# Antibody Fv design against a Marinomonas plasmid stabilization system protein

Target sequence: MGSTAYGAECSDKKSMEVADEYSQALMNGEVFKRAKVLKRHHPSKRKEVASYIKAGDLYYTIYTLVSNDCVAHMIKRTKGRY

Starting Fv, with heavy (H:) and light (L:) chains each numbered sequentially: VH: QVQLVQSGAEVKKPGSSVKVSCKASGGIFSSYMISWVRQAPGQGLEWMGWIIVASDNTNYAQKFQGRVIITADESSNTAYMELNSLKSEDTAVYYCAKSPLTFSAGSGGHLDGWLDIWGQGTMVTVSS VL: DIVLTQTPLSLPVSLGDQASISCRSSQSLLHSNGNTYLHWYLQKPGQSPKLLIYKVSNRYSGVPDRFSGSGSGTDFTLKISRVEAEDLGVYFCSQNLYGAPETFGAGTKLELK

Predicted starting complex, target first:
């Protein structure tokens, strides 16, 4: 059971998991710090999640929006930092 | 709504280079994968390569490796495709297209990559 | 590279006919994640290609329900239940199983008899 039911909320745990998987694939990188749910939207039940990705020698924060059916997409990315 | 607008038609001599632009409006450019696909007159579609804007990660079709350079400029929301050492066989309409890079649970890290929005095309004619 | 073979290359129809277009892949397009990465595009005369169907059977937003996709593994079909004039053009299947390289079938031209 990977996804929440139709009309249900994507749990914080699952939202962080899909955000991290998305962000690793997007950046071809690895998580270096636990993701964090930053904001919960109502009534849509969307969540903003920060993922922390090392890609090459640089460290990024990837901000995603996770839908109530656990679909993630990027809304913002920081510049890479050493 | 997302639009991709390409630079105008070009006429080039063999051995020269062309650089086609693809300006995005709407949406979040840094979240896109931009693909380049060409179509010779009367022929089918041929994938040239793509760029993931957020990471500058590129992938090129083997046929074009060494001749094609795909770049993106986040400050102008514009992707570019440069094709070097042009030959008459490179006469084609060049399209940019974007993928909706999303991720759903259970996809195993495979980003969604079908081409949902296309530019209008840029005719490049290579003749002496 | 994964080769996609479309048949027929030309499909003459009358308006209101059902049309069926085949795409065969040189290897399975089933990913280990359970998805099959086969897509369909329509290019109308003088226009850019437009997405119709993604992942075998999912209609893209705004695509009429007279379009349906089916198949699995290596064999795929696009059907149009009642052809309308706006459906005329060239249909391409494509795949992105490994993300790269992407490949396209040669196209099927749907045209009036």
């Amino acid at each position: 059971m990977g996804s929440t039911a139709y009309g249900a909320e994507c749990s914080d745990k699952k939202s962080m998991e899909v955000a991290d998987e998305y962000s690793q694939a997007l950046m071809n990188g690895e998580v270096f710090k636990r993701a964090k749910v930053l904001k919960r939207h109502h009534p849509s039940k969307r969540k903003e999640v920060a993922s922390y990705i090392k890609a090459g020698d640089l460290y990024y924060t990837i901000y995603t929006l996770v839908s109530n059916d656990c679909v993630a997409h990027m809304i913002k990315r920081t510049k890479g930092r050493y | 709504q997302v639009q991709l607008v390409q630079s105008g038609a070009e006429v080039k001599k063999p051995g020269s280079s062309v650089k086609v632009s693809c300006k995005a409006s709407g949406g979040i450019f840094s979240s896109y994968m931009i693909s380049w696909v060409r179509q010779a007159p009367g022929q089918g579609l041929e994938w040239m390569g793509w760029i993931i804007v957020a990471s500058d990660n590129t992938n090129y079709a083997q046929k074009f490796q060494g001749r094609v350079i795909i770049t993106a400029d986040e400050s102008s929301n514009t992707a570019y495709m440069e094709l070097n050492s042009l030959k008459s066989e490179d006469t084609a309409v060049y399209y940019c297209a974007k993928s909706p890079l999303t991720f759903s649970a259970g996809s195993g890290g495979h980003l969604d990559g079908w081409l949902d929005i296309w530019g209008q095309g840029t005719m490049v004619t290579v003749s002496s | 590279d994964i080769v996609l073979t479309q048949t027929p290359l030309s499909l003459p129809v009358s308006l209101g006919d059902q049309a069926s277009i085949s795409c065969r892949s040189s290897q399975s397009l089933l990913h280990s994640n359970g998805n099959t990465y086969l897509h369909w595009y329509l290019q109308k005369p003088g226009q850019s290609p437009k997405l119709l169907i993604y992942k075998v059977s999912n209609r893209y937003s705004g695509v009429p329900d007279r379009f349906s996709g089916s198949g699995s593994g290596t064999d795929f079909t696009l059907k149009i239940s009642r052809v309308e004039a706006e459906d005329l053009g060239v249909y391409f299947c494509s795949q992105n199983l490994y993300g790269a390289p992407e490949t396209f079938g040669a196209g099927t031209k749907l045209e009036l008899k």

All structures and binding effects described here are predicted by computation, and none has been measured in a laboratory.

Candidate 1. Carrying H:Ala54Tyr, the complex appears far less stable in the prediction than the reference (the best design so far, here the starting Fv). In CDR-H2, H:Ala54 rests against target Leu26 and Met74, and its backbone hydrogen-bonds to target Arg77. With tyrosine, no reliable binding pose emerges, probably because the ring is too large for this space. Alanine stays.

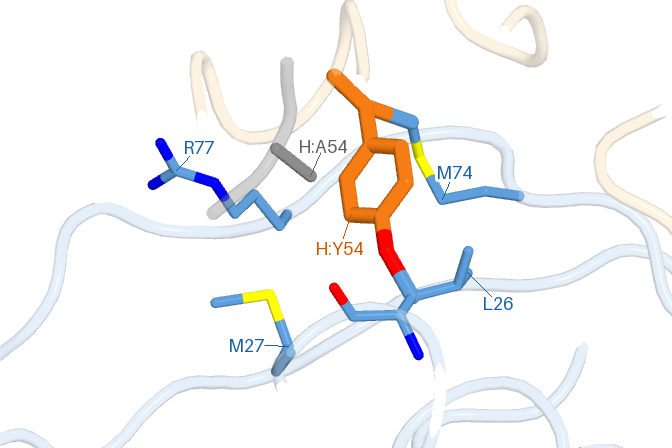
H:Ala54Tyr beside target Leu26, Met27, Met74 and Arg77, with the old side chain in gray, the new one in orange and target residues in blue. Each close-up shows one of several predicted models, with close polar atoms joined by dashes; a bond that most other predictions lack is treated as absent in the text.

Candidate 2. The replacement H:Asn57Arg is predicted to help binding. The CDR-H2 asparagine has no lasting contact with the target, whereas arginine hydrogen-bonds to the backbone of target Ala25 and lies against Asn28. Its length and positive charge plausibly suit the end of this target helix, where backbone carbonyls tend to be exposed. This candidate becomes the reference.

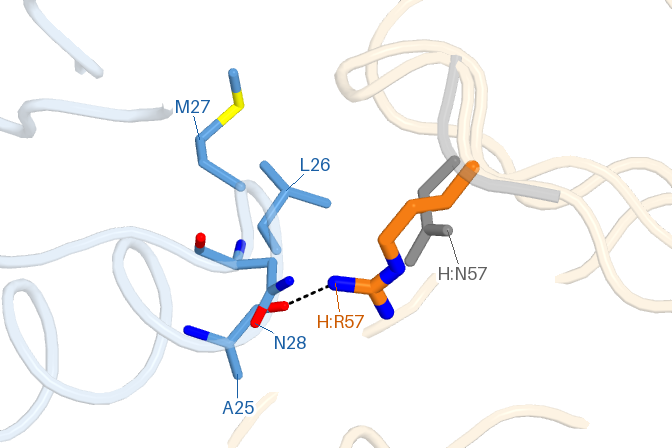
H:Asn57Arg with target Ala25, Leu26, Met27 and Asn28.

Candidate 3. H:Val53Ile is likely a wash for predicted binding. Valine at this CDR-H2 position only grazes target Arg77, and isoleucine makes no persistent contact, so the extra carbon seems to have nothing to engage. Valine is retained.

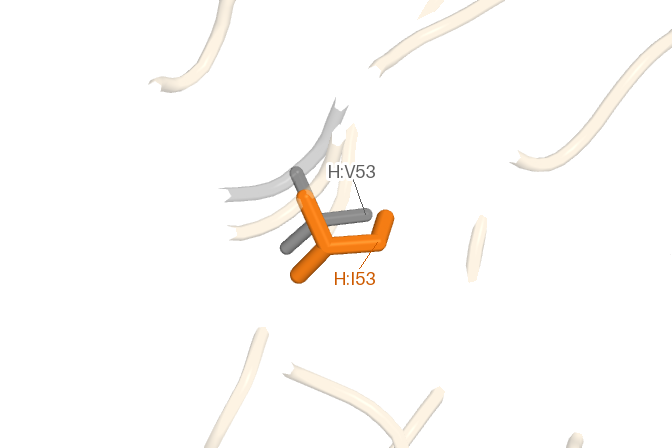
H:Val53Ile, with no target residue near enough to be drawn.

Candidate 4. The takeaway for H:Arg57Glu is that predicted binding deteriorates. The hydrogen bond to target Ala25 and the contact with Asn28 both disappear. Glutamate cannot donate a hydrogen bond to a carbonyl, and its negative charge may be unwelcome at the end of the helix. The reference keeps arginine.

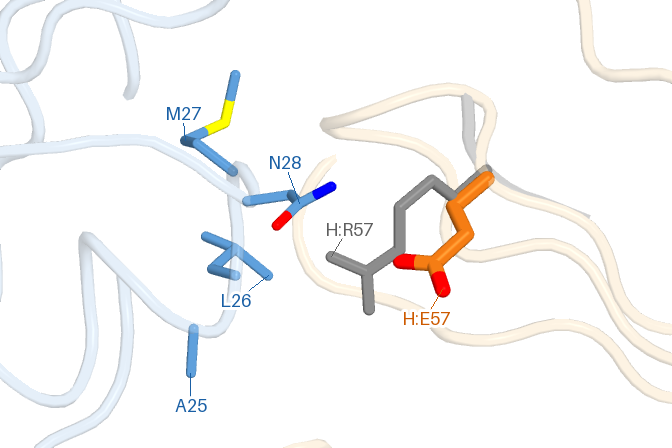
H:Arg57Glu near target Ala25, Leu26, Met27 and Asn28.

Candidate 5. Introducing H:Pro100Leu is expected to raise binding greatly. The CDR-H3 proline has no stable target contact, while leucine reaches target His73. Elsewhere, H:Leu111 picks up target Leu26, and H:Ala105 loses a backbone hydrogen bond to target Cys70. These shifts suggest that the loop resettles, so release from proline's rigid backbone may matter more than the new side-chain contact. This candidate is the new reference.

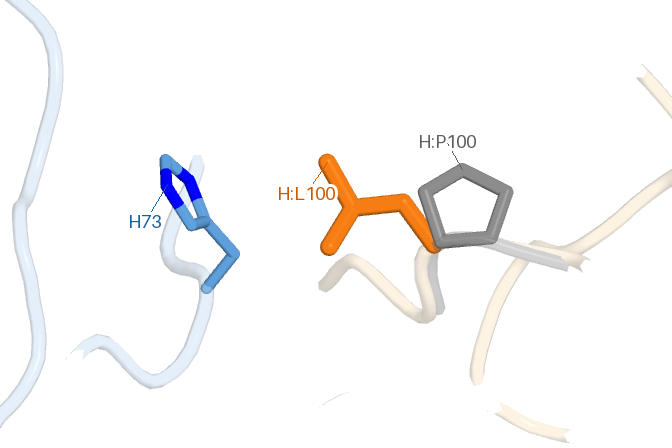
H:Pro100Leu next to target His73.

Candidate 6. With H:Phe103Met, the modelled complex appears far more stable than the reference. Both CDR-H3 residues nestle against Val18, Glu21 and Tyr22 of the target helix and share a backbone hydrogen bond with target Ala72. What changes is the surroundings: H:Ala105 regains its bond to target Cys70 and now meets Lys14 and Val18, while H:Arg57 leaves target Asn28 and H:Leu111 leaves Leu26. Flexible methionine may fit between helix and strand better than a rigid ring, letting the loop sit closer. The replacement is carried forward.

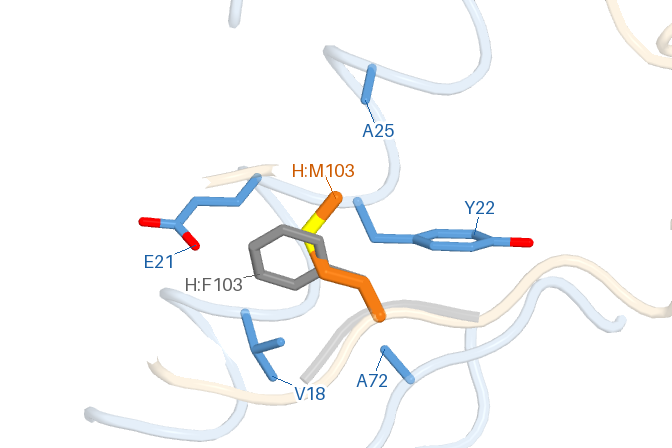
H:Phe103Met among target Val18, Glu21, Tyr22, Ala25 and Ala72.

Candidate 7. Evaluated computationally, H:Leu111Trp hurts binding. Leucine in CDR-H3 covers target Tyr22 and Ala25. Tryptophan keeps both and adds Leu26, but H:Ala105 loses touch with target Lys14. The bulky indole may nudge the loop out of its preferred position, though the contacts alone do not establish this. Leucine stays.

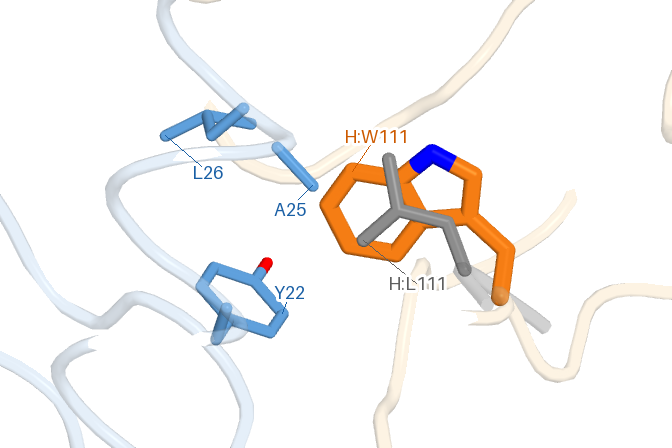
H:Leu111Trp against target Tyr22, Ala25 and Leu26.

Candidate 8. H:Arg57Thr probably makes little difference to predicted binding. Threonine gives up the hydrogen bond to target Ala25 without forming another steady contact, and H:Thr102 slips off target Val71. The arginine bond therefore looks dispensable in the current reference, and the earlier penalty for glutamate may owe more to charge than to the missing bond. The reference is unchanged.

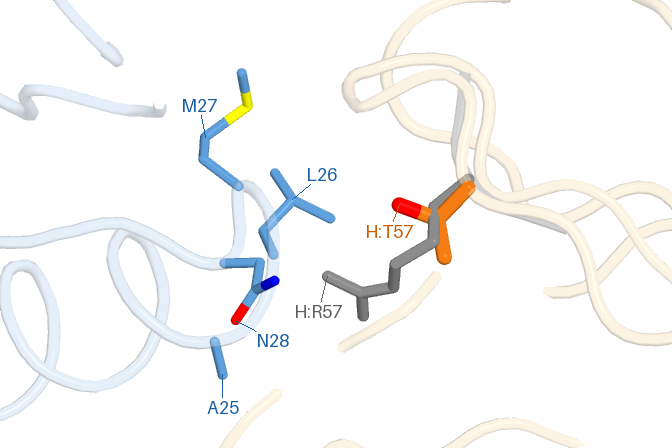
H:Arg57Thr near target Ala25, Leu26, Met27 and Asn28.

Candidate 9. For H:Ala54Leu, the upshot is weaker predicted binding. Leucine still touches target Leu26 and Met74 and extends to Met27 and Arg77, while H:Leu101 also reaches target Leu26. However, the backbone hydrogen bond to target Arg77 is gone. Together with the tyrosine result, this suggests that a larger side chain keeps CDR-H2 from approaching closely. Alanine is kept.

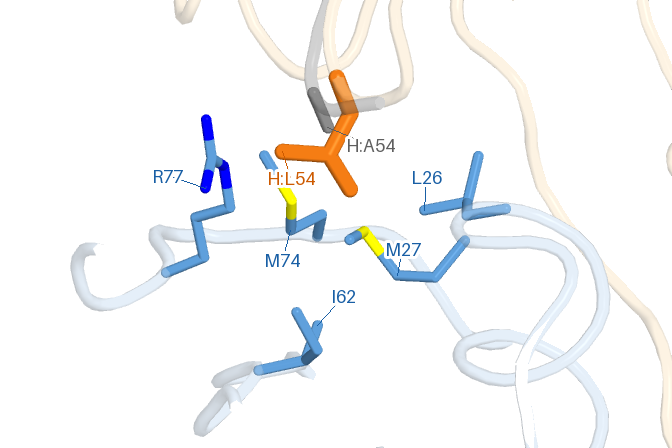
H:Ala54Leu with target Leu26, Met27, Ile62, Met74 and Arg77.

Candidate 10. Introducing H:Ser104Thr should leave binding about intact, by the prediction. The CDR-H3 serine only brushes target Val18, Cys70 and Val71, whereas threonine sits against Val71. Meanwhile H:Thr102 loses that same valine, H:Ala105 loses target Lys14, and H:Arg57 recovers target Asn28. Contacts seem to be traded with no net gain, and serine remains.

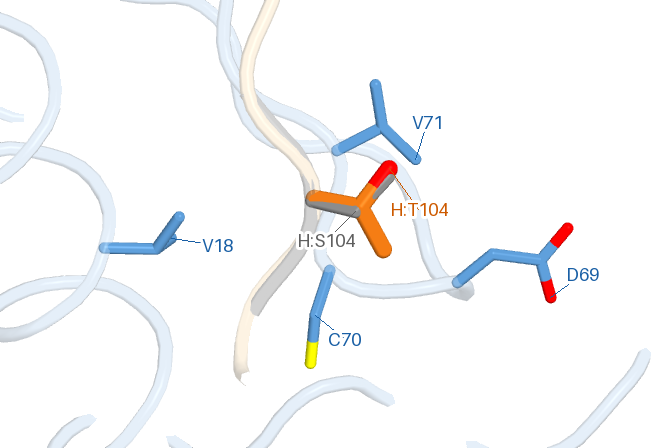
H:Ser104Thr beside target Val18, Asp69, Cys70 and Val71.

Candidate 11. Carrying H:Leu100Gly, the computed complex appears about as stable as the reference. Glycine has no side chain to reach target His73, and H:Thr102 also parts from target Val71. Since glycine does about as well as leucine, the large gain in candidate 5 more likely comes from removing proline than from touching the histidine. The reference keeps leucine.

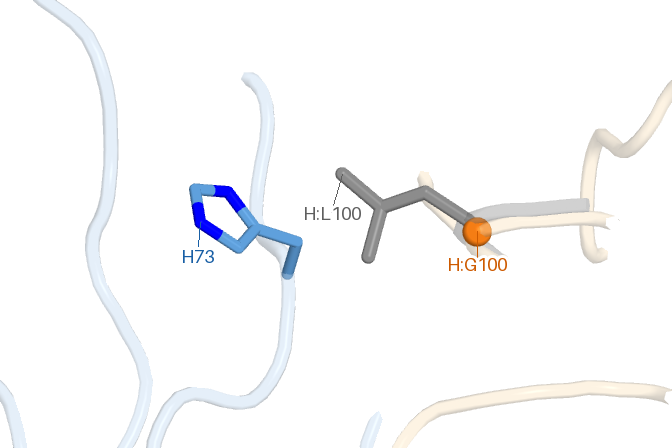
H:Leu100Gly next to target His73.

Candidate 12. In the model, H:Ser104Ala neither helps nor hurts binding appreciably. Like serine, alanine just skims target Val18, Cys70 and Val71, so the hydroxyl appears to contribute little. Elsewhere, H:Ile52 gains target Leu26 and H:Thr102 loses target Val71. The replacement is not adopted.

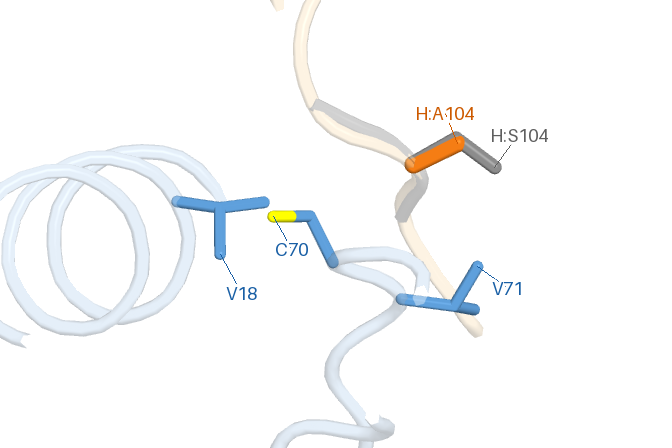
H:Ser104Ala beside target Val18, Cys70 and Val71.

Candidate 13. H:Ser30Ile is predicted to be roughly a wash. Serine in CDR-H1 hardly reaches target Met74, while isoleucine leans on both Met74 and Arg77. H:Arg57 regains target Asn28, but H:Thr102 and H:Ala105 lose target Val71 and Lys14, respectively. The added hydrophobic contact may be offset by those losses in CDR-H3. Serine stays.

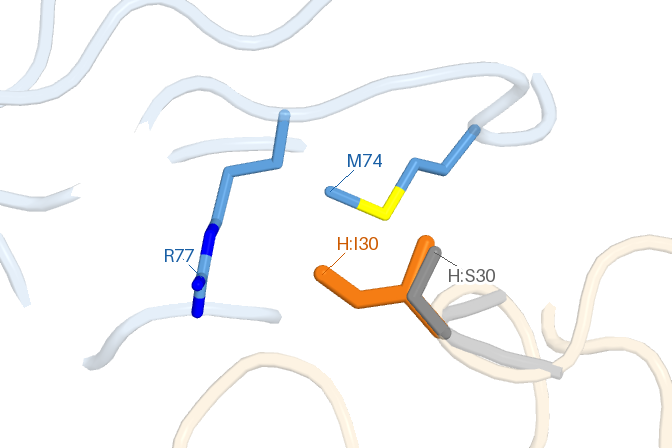
H:Ser30Ile with target Met74 and Arg77.

Candidate 14. The takeaway for H:Arg57Ile is that predicted binding holds steady. Isoleucine exchanges the hydrogen bond to target Ala25 for contact with Asn28. H:Ile52 gains target Leu26, and H:Ala105 loses target Lys14. Like threonine, this uncharged residue can stand in for arginine here, although the contacts do not explain why asparagine fares worse in the starting design. Arginine is retained.

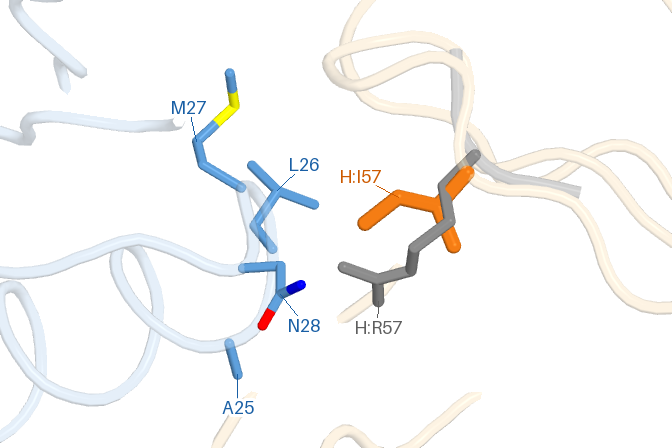
H:Arg57Ile near target Ala25, Leu26, Met27 and Asn28.

Candidate 15. Introducing H:Ile28Phe is expected to leave binding essentially as it is. The CDR-H1 isoleucine touches target Ile75, and phenylalanine spreads onto Met74 and Lys76 as well, while H:Thr102 loses target Val71. This site seems open enough to accept a ring without rewarding it. The reference keeps isoleucine.

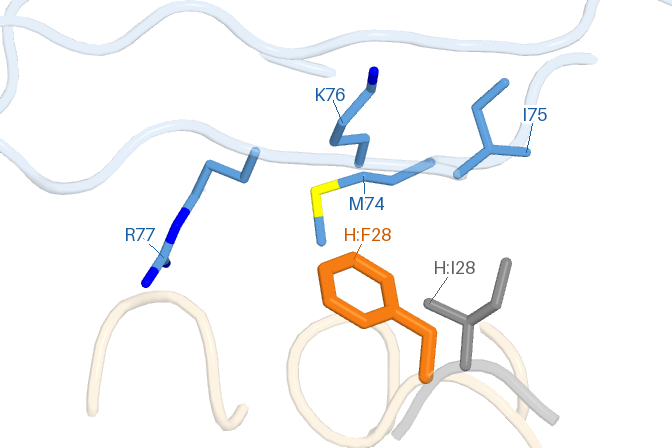
H:Ile28Phe along target Met74, Ile75, Lys76 and Arg77.

Candidate 16. With H:Ala105Ile, the predicted complex looks about as stable as the reference. Isoleucine preserves alanine's contacts with target Lys14, Val18 and Cys70, including the backbone hydrogen bond to Cys70, and adds Glu17. That bond needs no particular side chain, and extra hydrocarbon beside charged residues probably offers little. Alanine remains.

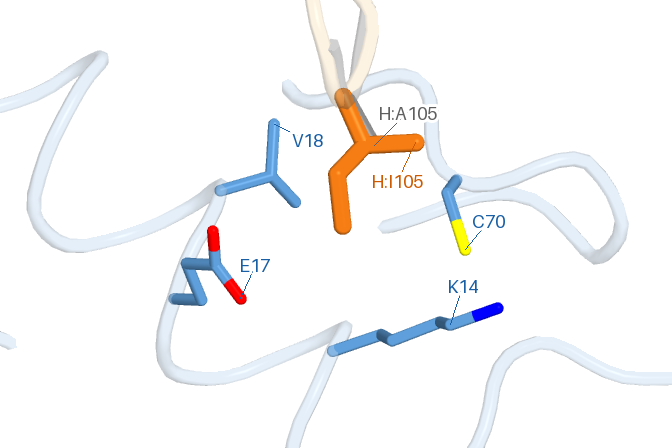
H:Ala105Ile with target Lys14, Glu17, Val18 and Cys70.

The best design overall is candidate 6, which combines H:Asn57Arg, H:Pro100Leu and H:Phe103Met. It has a confidently modelled interface and is predicted to bind far better than the starting Fv.

Final sequence: VH: QVQLVQSGAEVKKPGSSVKVSCKASGGIFSSYMISWVRQAPGQGLEWMGWIIVASDRTNYAQKFQGRVIITADESSNTAYMELNSLKSEDTAVYYCAKSLLTMSAGSGGHLDGWLDIWGQGTMVTVSS VL: DIVLTQTPLSLPVSLGDQASISCRSSQSLLHSNGNTYLHWYLQKPGQSPKLLIYKVSNRYSGVPDRFSGSGSGTDFTLKISRVEAEDLGVYFCSQNLYGAPETFGAGTKLELK

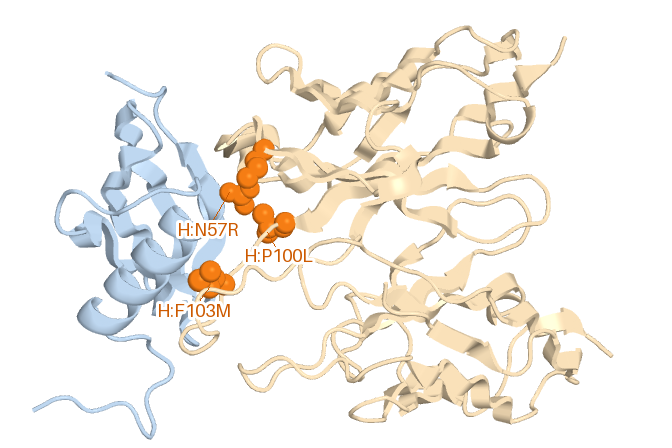
The whole final complex, with the target in pale blue, the binder in pale orange and the side chains that differ from the start as orange spheres.

The predictions favor a heavy-chain CDR-H3 that fits between the target's helix and strand. H:Met103, preferred over phenylalanine, meets target Val18, Glu21 and Tyr22, while H:Leu111 covers Tyr22 and Ala25. Backbone hydrogen bonds link H:Leu101, H:Met103 and H:Ala105 to target Tyr22, Ala72 and Cys70, respectively. Leucine and glycine both serve at H:100, and H:104 and H:105 tolerate the modest changes tried.

In CDR-H2, the predictions favor a small residue at H:54, where alanine fits against target Leu26 and Met74 and keeps its backbone bond to Arg77. H:Ser55 hydrogen-bonds to the backbone of target Leu26, and H:57 accepts arginine, threonine or isoleucine. Framework H:Glu74 forms a salt bridge with target Arg77, and H:Ile28 and H:Ser31 rest on target Ile75 and Met74. H:Ser31, H:Ser55 and H:Glu74 are never varied, so their importance is untested.

The predictions disfavor bulk at H:54, tryptophan at H:111, glutamate at H:57 and proline at H:100. Larger hydrophobic residues at H:28, H:30 and H:105 add contacts without improving predicted binding, which suggests that this target rewards a well-seated loop more than extra side-chain surface.